Scientist: The target is a winged helix-turn-helix domain-containing protein from Marinilabiliales: MMEKITQSEQIKKHLESGGTITALSALQIFGCMRLAARISELRKKDHLPIASRTVTNGDKRFSEYYLQHNLKTV

The starting antibody Fv, numbered sequentially along each chain, is: VH: EVQLQQSGAELVKPGASVKLSCTASGFSITSYTIHWVKQRPEKGLEWIGRINPKNGNTKYDPKFQDKATITADTSSNTAYLQLSSLTSEDTAVYYCAGAKYNIFVYWGQGTTLTVSS VL: DIQMTQSPASLSASVGETVTITCRASGNIYSRVAWYQQKQGKSPQLLVYNANYLEDGVPSRFSGSGSGTQYSLKINSLQPEDFGSYYCQHTLNEPLTFGGGTKLEIK

In silico complex, binder last:
């Protein structure tokens, strides 16, 4: 029997696999409408070393989140 | 509530081996990597190595590669550090720590090892 | 491998003062640094992780900062209970290494 995993856990696995995420891709991929809140939870509760950078698309500026270094050391 | 409890102080002779233990309560050791850290007066903190209890994979600092063996027993929720061919240089306090992303979130209370004739 | 150079090795300060302890990494560690406090006869305790995140239960007078190769731990309004040793540690990759430590003595 497989337990349903949370949006935070889905995003965590995505970041740990080397993926990046924005508010738009979080909504499209995970149905997550509050990415900044999920990122804050992961940073504080799970000690996850999430970095961010500002990206632009036309006139719009938004945050892109990622893990700055490869965490696949186990 | 969460605790890493280490075994008691050891007084051993040069050339012997010793096995130190680190037992988790309030959580499963499979939720963390378990690290061992050596502390001597004036030498500060030295990372020995770690184990991932989920798969048994280990990693050591090269200077401890031939000195230390780290194991874990998930059924007893316990990690172990074995030190071989003891010398006076091995006299130290040894800590275990539970880590997330190499951040040592929980620390055991330390085990004092004295190697003396 | 990354080496951490911590300074000062010892520091004496009065209650109420602000002190800063620094660590320099031999290469970029991308804010992957933790800070620990060790009181006499006790195990280390996590204070700050990922350069500037305060562990739950740590007083807000502690703060971390830095980027690249240069990182700092700041203690505002020093209290008598803050004396002890402080260590930085990079968390980037294995082998993990610690700074040499800073012994903080209260005047």
């Amino acid at each position: 029997m497989m337990e349903k995993i949370t949006q935070s856990e889905q995003i965590k696995k995505h970041l740990e696999s080397g993926g990046t995420i924005t508010a738009l891709s979080a909504l499209q991929i995970f149905g997550c409408m509050r990415l900044a809140a999920r990122i804050s939870e992961l940073r504080k509760k799970d000690h996850l070393p999430i970095a961010s950078r500002t990206v632009t698309n036309g006139d719009k500026r938004f945050s892109e989140y990622y893990l700055q270094h490869n965490l696949k050391t186990v | 509530e969460v605790q890493l409890q280490q075994s008691g102080a050891e007084l051993v002779k040069p050339g012997a081996s010793v096995k130190l233990s680190c037992t988790a309560s309030g959580f499963s050791i499979t939720s963390y990597t378990i690290h061992w850290v050596k502390q001597r007066p004036e030498k500060g903190l030295e990372w020995i190595g770690r184990i991932n209890p989920k798969n048994g994979n280990t990693k050591y600092d090269p200077k401890f590669q031939d000195k230390a063996t780290i194991t874990a027993d998930t059924s007893s929720n316990t990690a172990y550090l074995q030190l071989s061919s003891l010398t006076s240089e091995d006299t130290a306090v040894y800590y275990c720590a539970g880590a997330k992303y190499n951040i040592f979130v929980y620390w055991g209370q330390g085990t004092t090892l004295t190697v003396s004739s | 491998d990354i080496q951490m150079t911590q300074s000062p090795a010892s520091l004496s300060a009065s209650v109420g003062e602000t002190v800063t302890i620094t660590c320099r990494a031999s290469g970029n560690i991308y804010s992957r640094v933790a800070w620990y406090q060790q009181k006499q006869g006790k195990s280390p305790q996590l204070l700050v992780y990922n350069a500037n995140y305060l562990e739950d239960g740590v007083p807000s007078r502690f703060s971390g900062s830095g980027s690249g190769t240069q990182y700092s731990l700041k203690i505002n309004s020093l209290q008598p209970e803050d004396f002890g040793s402080y260590y930085c540690q990079h968390t980037l990759n294995e082998p993990l290494t610690f700074g040499g430590g800073t012994k903080l003595e209260i005047k």

Colleague: Every structure and binding outcome here comes from computation rather than experiment.

Scientist: The first candidate has VH K100->R and VL Y53->L. On the target, the lysine hydrogen-bonds to the K45 backbone and touches H47, while the tyrosine hydrogen-bonds to R43. Is it worth pursuing?

Colleague: Yes, it is predicted to bind better and becomes the current lead. VH R100 keeps the lysine's contacts, reaches target D46 and hydrogen-bonds to H47. VL L53 rests against target R43 without bonding, and VL N50 loses a hydrogen bond. Arginine's extra donors may help, but neither replacement is isolated.

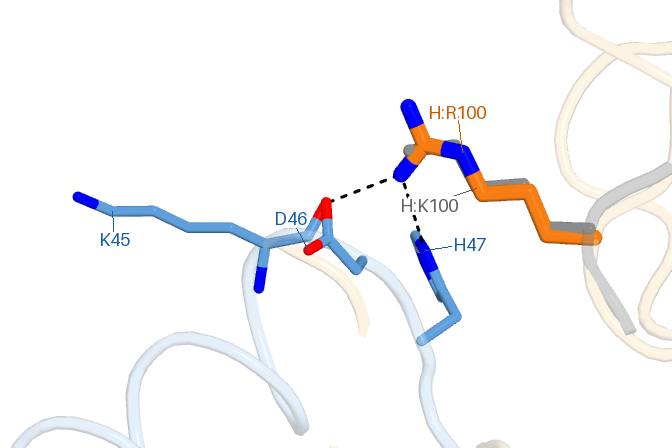
VH K100->R beside target K45, D46 and H47, with the old side chain gray, the new one orange and the target blue. Dashes in these pictures mark polar contacts in a single prediction; a bond that most other predictions lack is treated as absent in the text.

Scientist: Take VH T33->L and R100->K with VL Y30->E and L92->W. The threonine has no steady contact, the arginine holds target K45 through H47, the tyrosine meets Q68 and H69, and the leucine grazes L71. Worth synthesizing?

Colleague: No, it is expected to bind worse. VL W92 reaches target H69, VL E30 bonds through its backbone to Q68, and VH L33 skims the target's C-terminal tail. VH K100 gives up arginine's extra contacts, which may contribute.

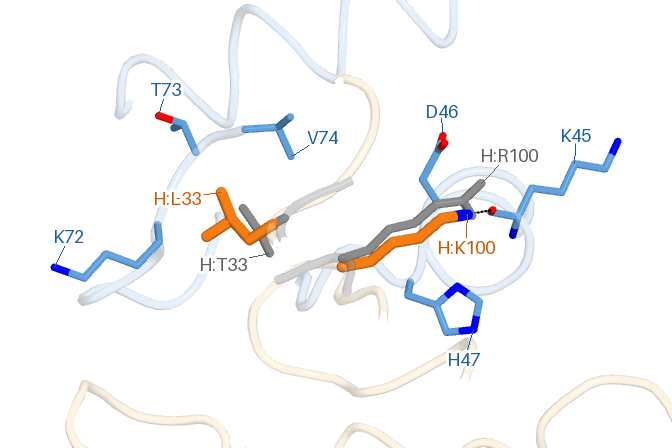
VH R100->K and T33->L with target K45 through H47 and K72 through V74.

Scientist: VH T33->S and N102->G replace residues without steady contacts. Do they do anything to binding?

Colleague: Not really; the prediction is about level, so the current lead stays. The serine brushes target T73 and V74, and the glycine L71, probably too lightly to matter.

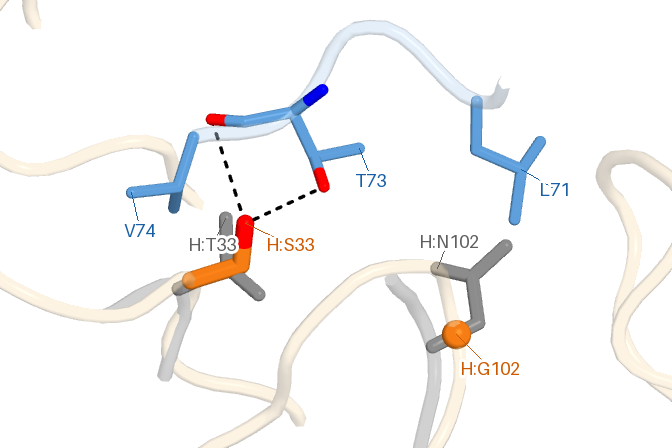
VH T33->S and N102->G near target L71, T73 and V74.

Scientist: Consider VH R100->Q and Y101->T with VL Y30->W and Y49->H. VH Y101, in CDR-H3, hydrogen-bonds to target E16 and lies against H47 through P49. Framework VL Y49 bonds to the target's R43 and K44 backbone; the other two touch K45 through H47, Q68 and H69. True or false: predicted binding drops?

Colleague: True, and by a lot. No reliable placement emerges. Changing four contacting residues together may remove too much support.

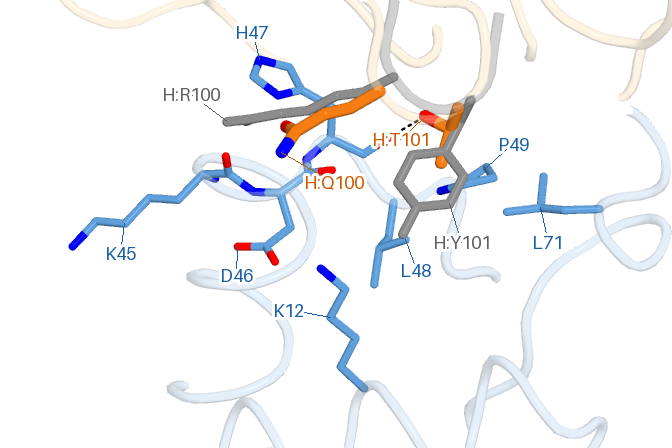
VH Y101->T and R100->Q with target K12, K45 through P49 and L71.

Scientist: Summarise the consequence of VH N102->G with VL N50->D. The former asparagine has no steady contact; the latter, in CDR-L2, touches target P49.

Colleague: Greatly enhanced predicted binding, making this the current lead. Both new residues make only faint contact, but VH T33, R50 and N52 now engage target T73. The glycine was neutral alongside VH T33->S, which points to the aspartate or the combination. Its negative charge may suit this lysine- and arginine-rich target.

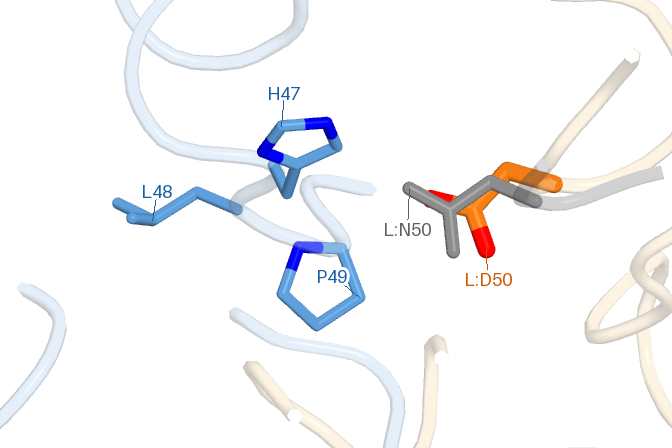
VL N50->D beside target H47, L48 and P49.

Scientist: Is VH T33->R with Y101->D worth pursuing? The threonine touches target T73 and V74. The tyrosine bonds to E16 and the V74 backbone, and contacts L48, P49, L67 and H69.

Colleague: No, modelled binding is far worse, with no dependable arrangement. Aspartate likely cannot fill the ring's largely nonpolar site, and could repel target E16.

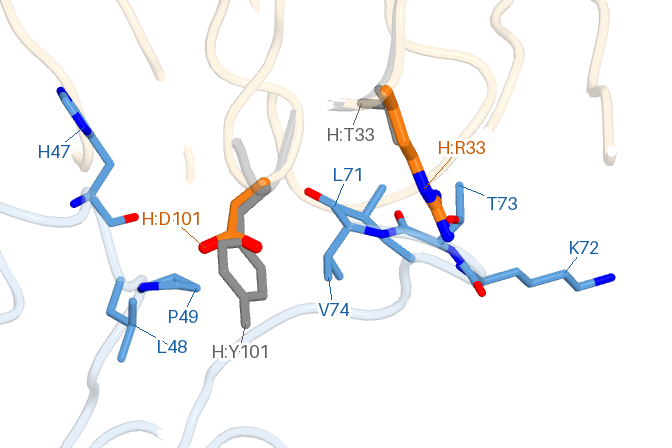
VH Y101->D and T33->R, overlaid on the earlier design's pose, with target H47 through P49 and L71 through V74.

Scientist: Would you synthesize VH R50->L and R100->S with VL Y49->T and L92->E? In order, the originals contact target T73, K45 and H47, R43 and H47, and H69 and N70.

Colleague: No, it is expected to bind far worse, and its position is unresolved. Shorter side chains may leave target H47 poorly covered, though no single cause stands out.

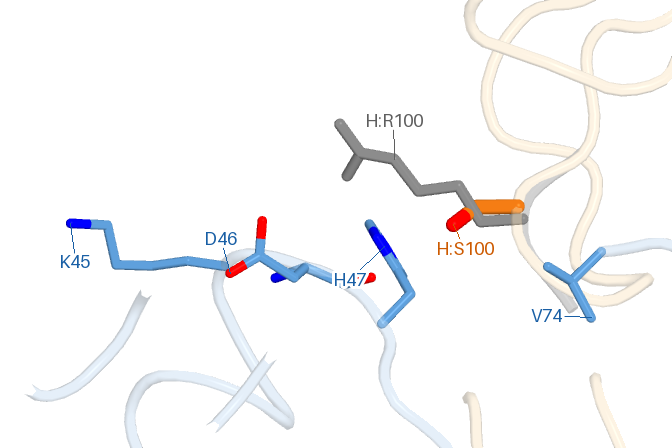
VH R100->S, overlaid on the earlier design's pose, with target K45 through H47 and V74.

Scientist: What about VH T33->S and A99->P with VL D50->N and L92->Q? The VH pair touches the target's tail, the alanine only faintly. The aspartate grazes L48 and P49, and the leucine meets H69 and N70. Any effect?

Colleague: Yes, predicted binding weakens sharply, without a trustworthy complex. Proline might distort CDR-H3, and the aspartate's charge is gone, but the effects cannot be separated.

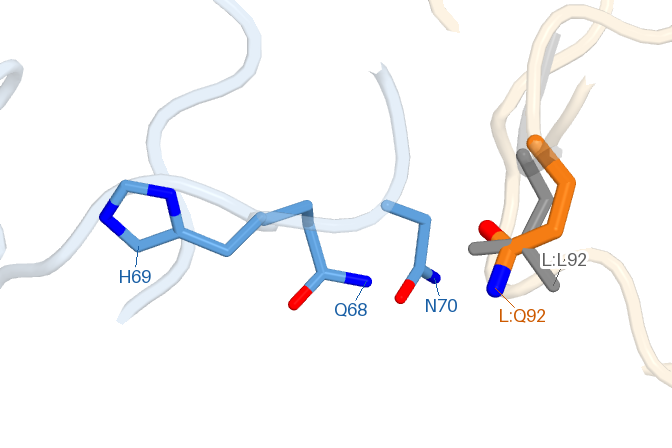
VL L92->Q near target Q68, H69 and N70.

Scientist: VL R32->I and Y49->F replace an arginine touching target P49 and bonding to the Q68 backbone, and a tyrosine touching H47 and bonding to the R43 backbone. True or false: this falls behind the current lead?

Colleague: True, far behind in the prediction. The isoleucine still touches target Q68, and the phenylalanine R43, K44 and H47, but both hydrogen bonds vanish. Nonpolar contact apparently does not substitute for them.

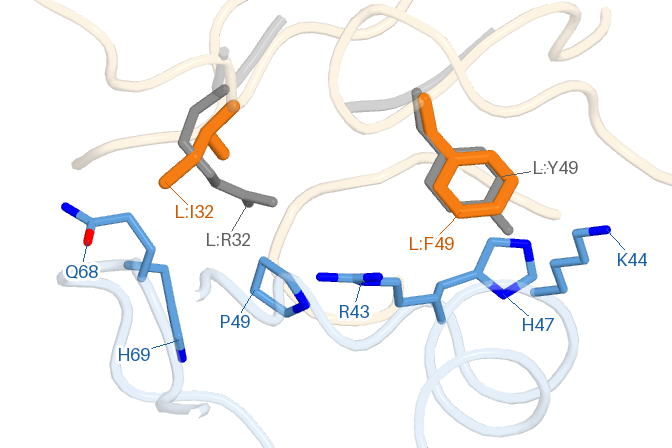
VL Y49->F and R32->I with target R43, K44, H47, P49, Q68 and H69.

Scientist: Sum up VL D50->R with T91->F. The aspartate skims target L48 and P49, and the threonine L71.

Colleague: Greatly reduced predicted binding, with no settled geometry. Charge reversal, crowding by two larger side chains, or both could be responsible.

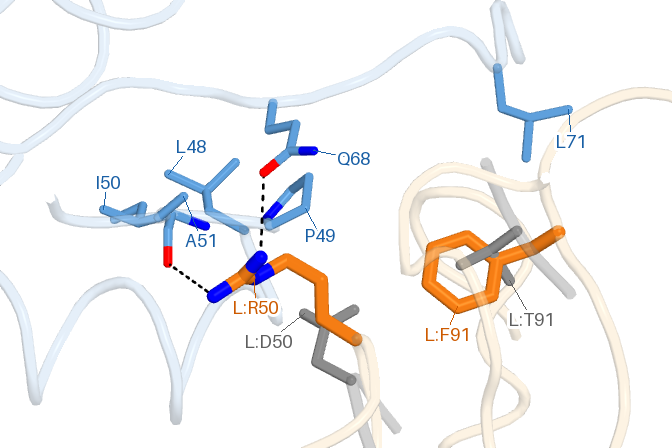
VL D50->R and T91->F with target L48 through A51, Q68 and L71.

Scientist: Is VH N52->D with VL D50->N worth pursuing? The asparagine hydrogen-bonds to target T73, and the aspartate lightly touches L48 and P49.

Colleague: No, it is predicted to bind far worse. VH D52 loses that bond, perhaps because aspartate's side chain cannot donate one. VL N50 touches target P49, while VH Y101 loses L67 and its V74 backbone bond. This fits a preference for aspartate at VL 50 without proving it.

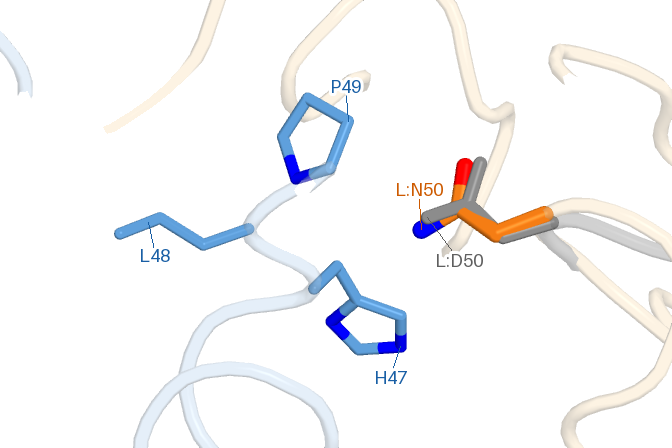
VL D50->N beside target H47, L48 and P49.

Scientist: Take VH T33->V and Y101->R with VL Y30->F and L96->I. The threonine meets the target's tail, and VH Y101 spans E16, L48, P49 and V74. The VL tyrosine touches Q68, and the leucine grazes L71. Worth making?

Colleague: No, expected binding is much poorer, with no convincing fit. Three replacements are fairly conservative, so I suspect the charged arginine in the ring's site.

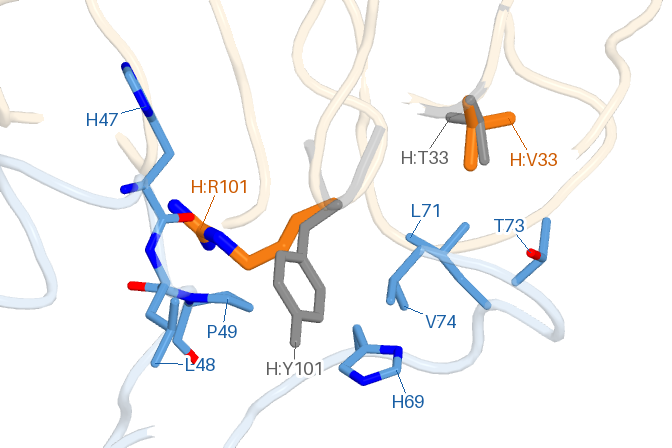
VH Y101->R and T33->V, overlaid on the earlier design's pose, with target H47 through P49, H69, L71, T73 and V74.

Scientist: Do VH R50->Y, K59->D, I103->L and V105->L change binding? The arginine touches target T73, the lysine has no steady partner, and the other two touch H47.

Colleague: Yes, they strengthen predicted binding, and this becomes the current lead. The tyrosine and leucines keep those contacts. VH D59 forms a salt bridge with target K72, whose backbone now bonds to VL E94, although VH R100 loses its hydrogen bonds. Less positive charge near target K72 plausibly helps, but the credit belongs to the set.

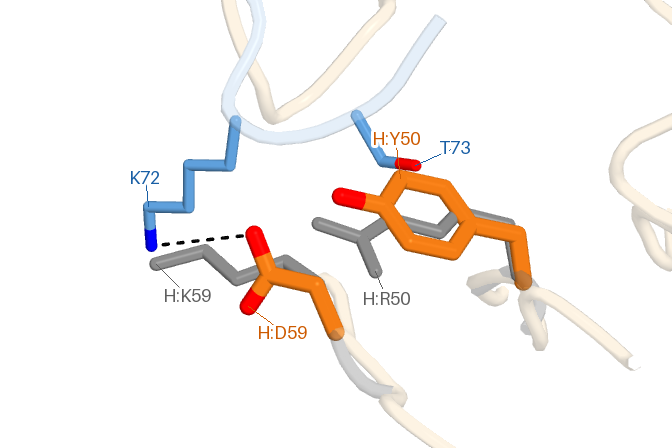
VH R50->Y and K59->D beside target K72 and T73.

Scientist: VH T33->E and VL R32->M replace a threonine touching target T73 and an arginine touching P49 and Q68. True or false: the fit suffers?

Colleague: True, predicted binding is far weaker. The antibody sits differently, with the glutamate pairing with target R53 and the methionine against P49, I50 and A51. The new salt bridge apparently cannot compensate for leaving the earlier arrangement.

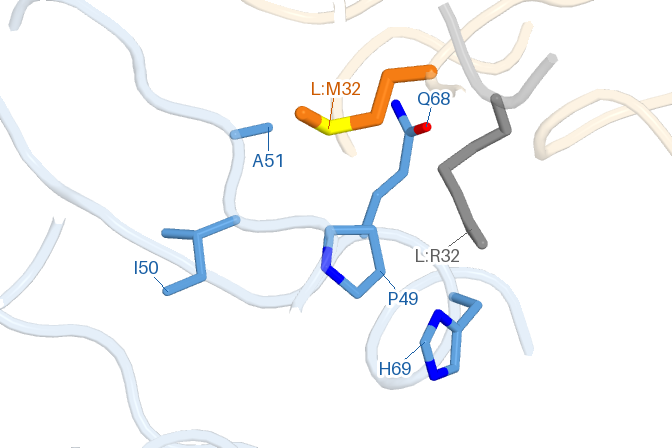
VL R32->M with target P49 through A51, Q68 and H69.

Scientist: Summarise VH Y50->F, R100->K and Y101->T with VL L92->Y. In order, the originals touch target T73, lie near like-charged K12, span E16 and the surrounding nonpolar patch, and hold H69 and N70.

Colleague: Reduced predicted binding. VH F50 keeps target T73, VH K100 grazes V74, and VL Y92 adds a backbone bond to L71. VH T101 bonds to the H47 backbone but loses E16, L67 and H69, so its shorter reach is a likely cost.

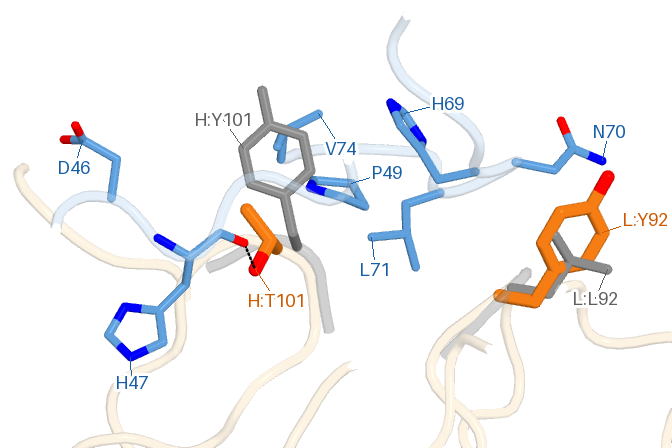
VH Y101->T and VL L92->Y with target D46, H47, P49, H69 through L71 and V74.

Scientist: Which design comes out best?

Colleague: The one carrying VH R50->Y, K59->D, K100->R, N102->G, I103->L and V105->L with VL N50->D and Y53->L. It is predicted to bind far better than the start, with a confidently modelled interface: VH: EVQLQQSGAELVKPGASVKLSCTASGFSITSYTIHWVKQRPEKGLEWIGYINPKNGNTDYDPKFQDKATITADTSSNTAYLQLSSLTSEDTAVYYCAGARYGLFLYWGQGTTLTVSS VL: DIQMTQSPASLSASVGETVTITCRASGNIYSRVAWYQQKQGKSPQLLVYDANLLEDGVPSRFSGSGSGTQYSLKINSLQPEDFGSYYCQHTLNEPLTFGGGTKLEIK

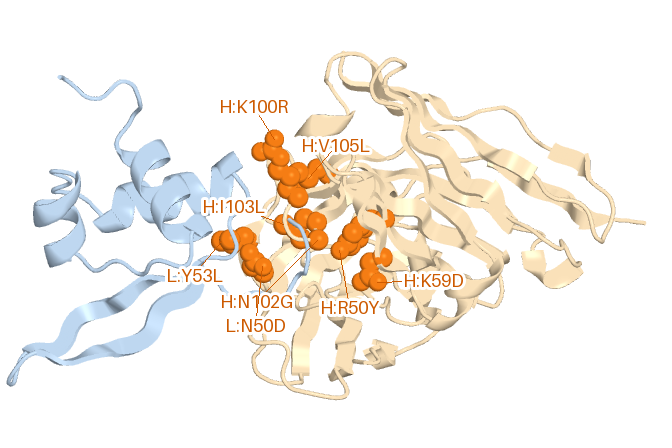
The final complex, with the target pale blue, the binder pale orange and side chains differing from the start as orange spheres.

Scientist: What does this target want from a binder?

Colleague: The predictions favor tyrosine at VH 101, covering the target's L48 and P49 patch while bonding to E16. Target H47 suits nonpolar neighbors at VH 103 and 105, plus VL Y49 and a hydrogen bond from VL E55. The target's tail favors VH D59 and VL E94 at K72, with VH T33, Y50 and N52 around T73. VL R32 and L92 cover target Q68 through N70, and VL 50 seems to prefer aspartate, though its contacts do not explain why.

The predictions argue against short or charged residues at VH 101, charges at VH 33, and removing hydrogen-bond donors at VH 52, VL 32 or VL 49. Since the replacements all come in groups, each of these preferences remains an inference.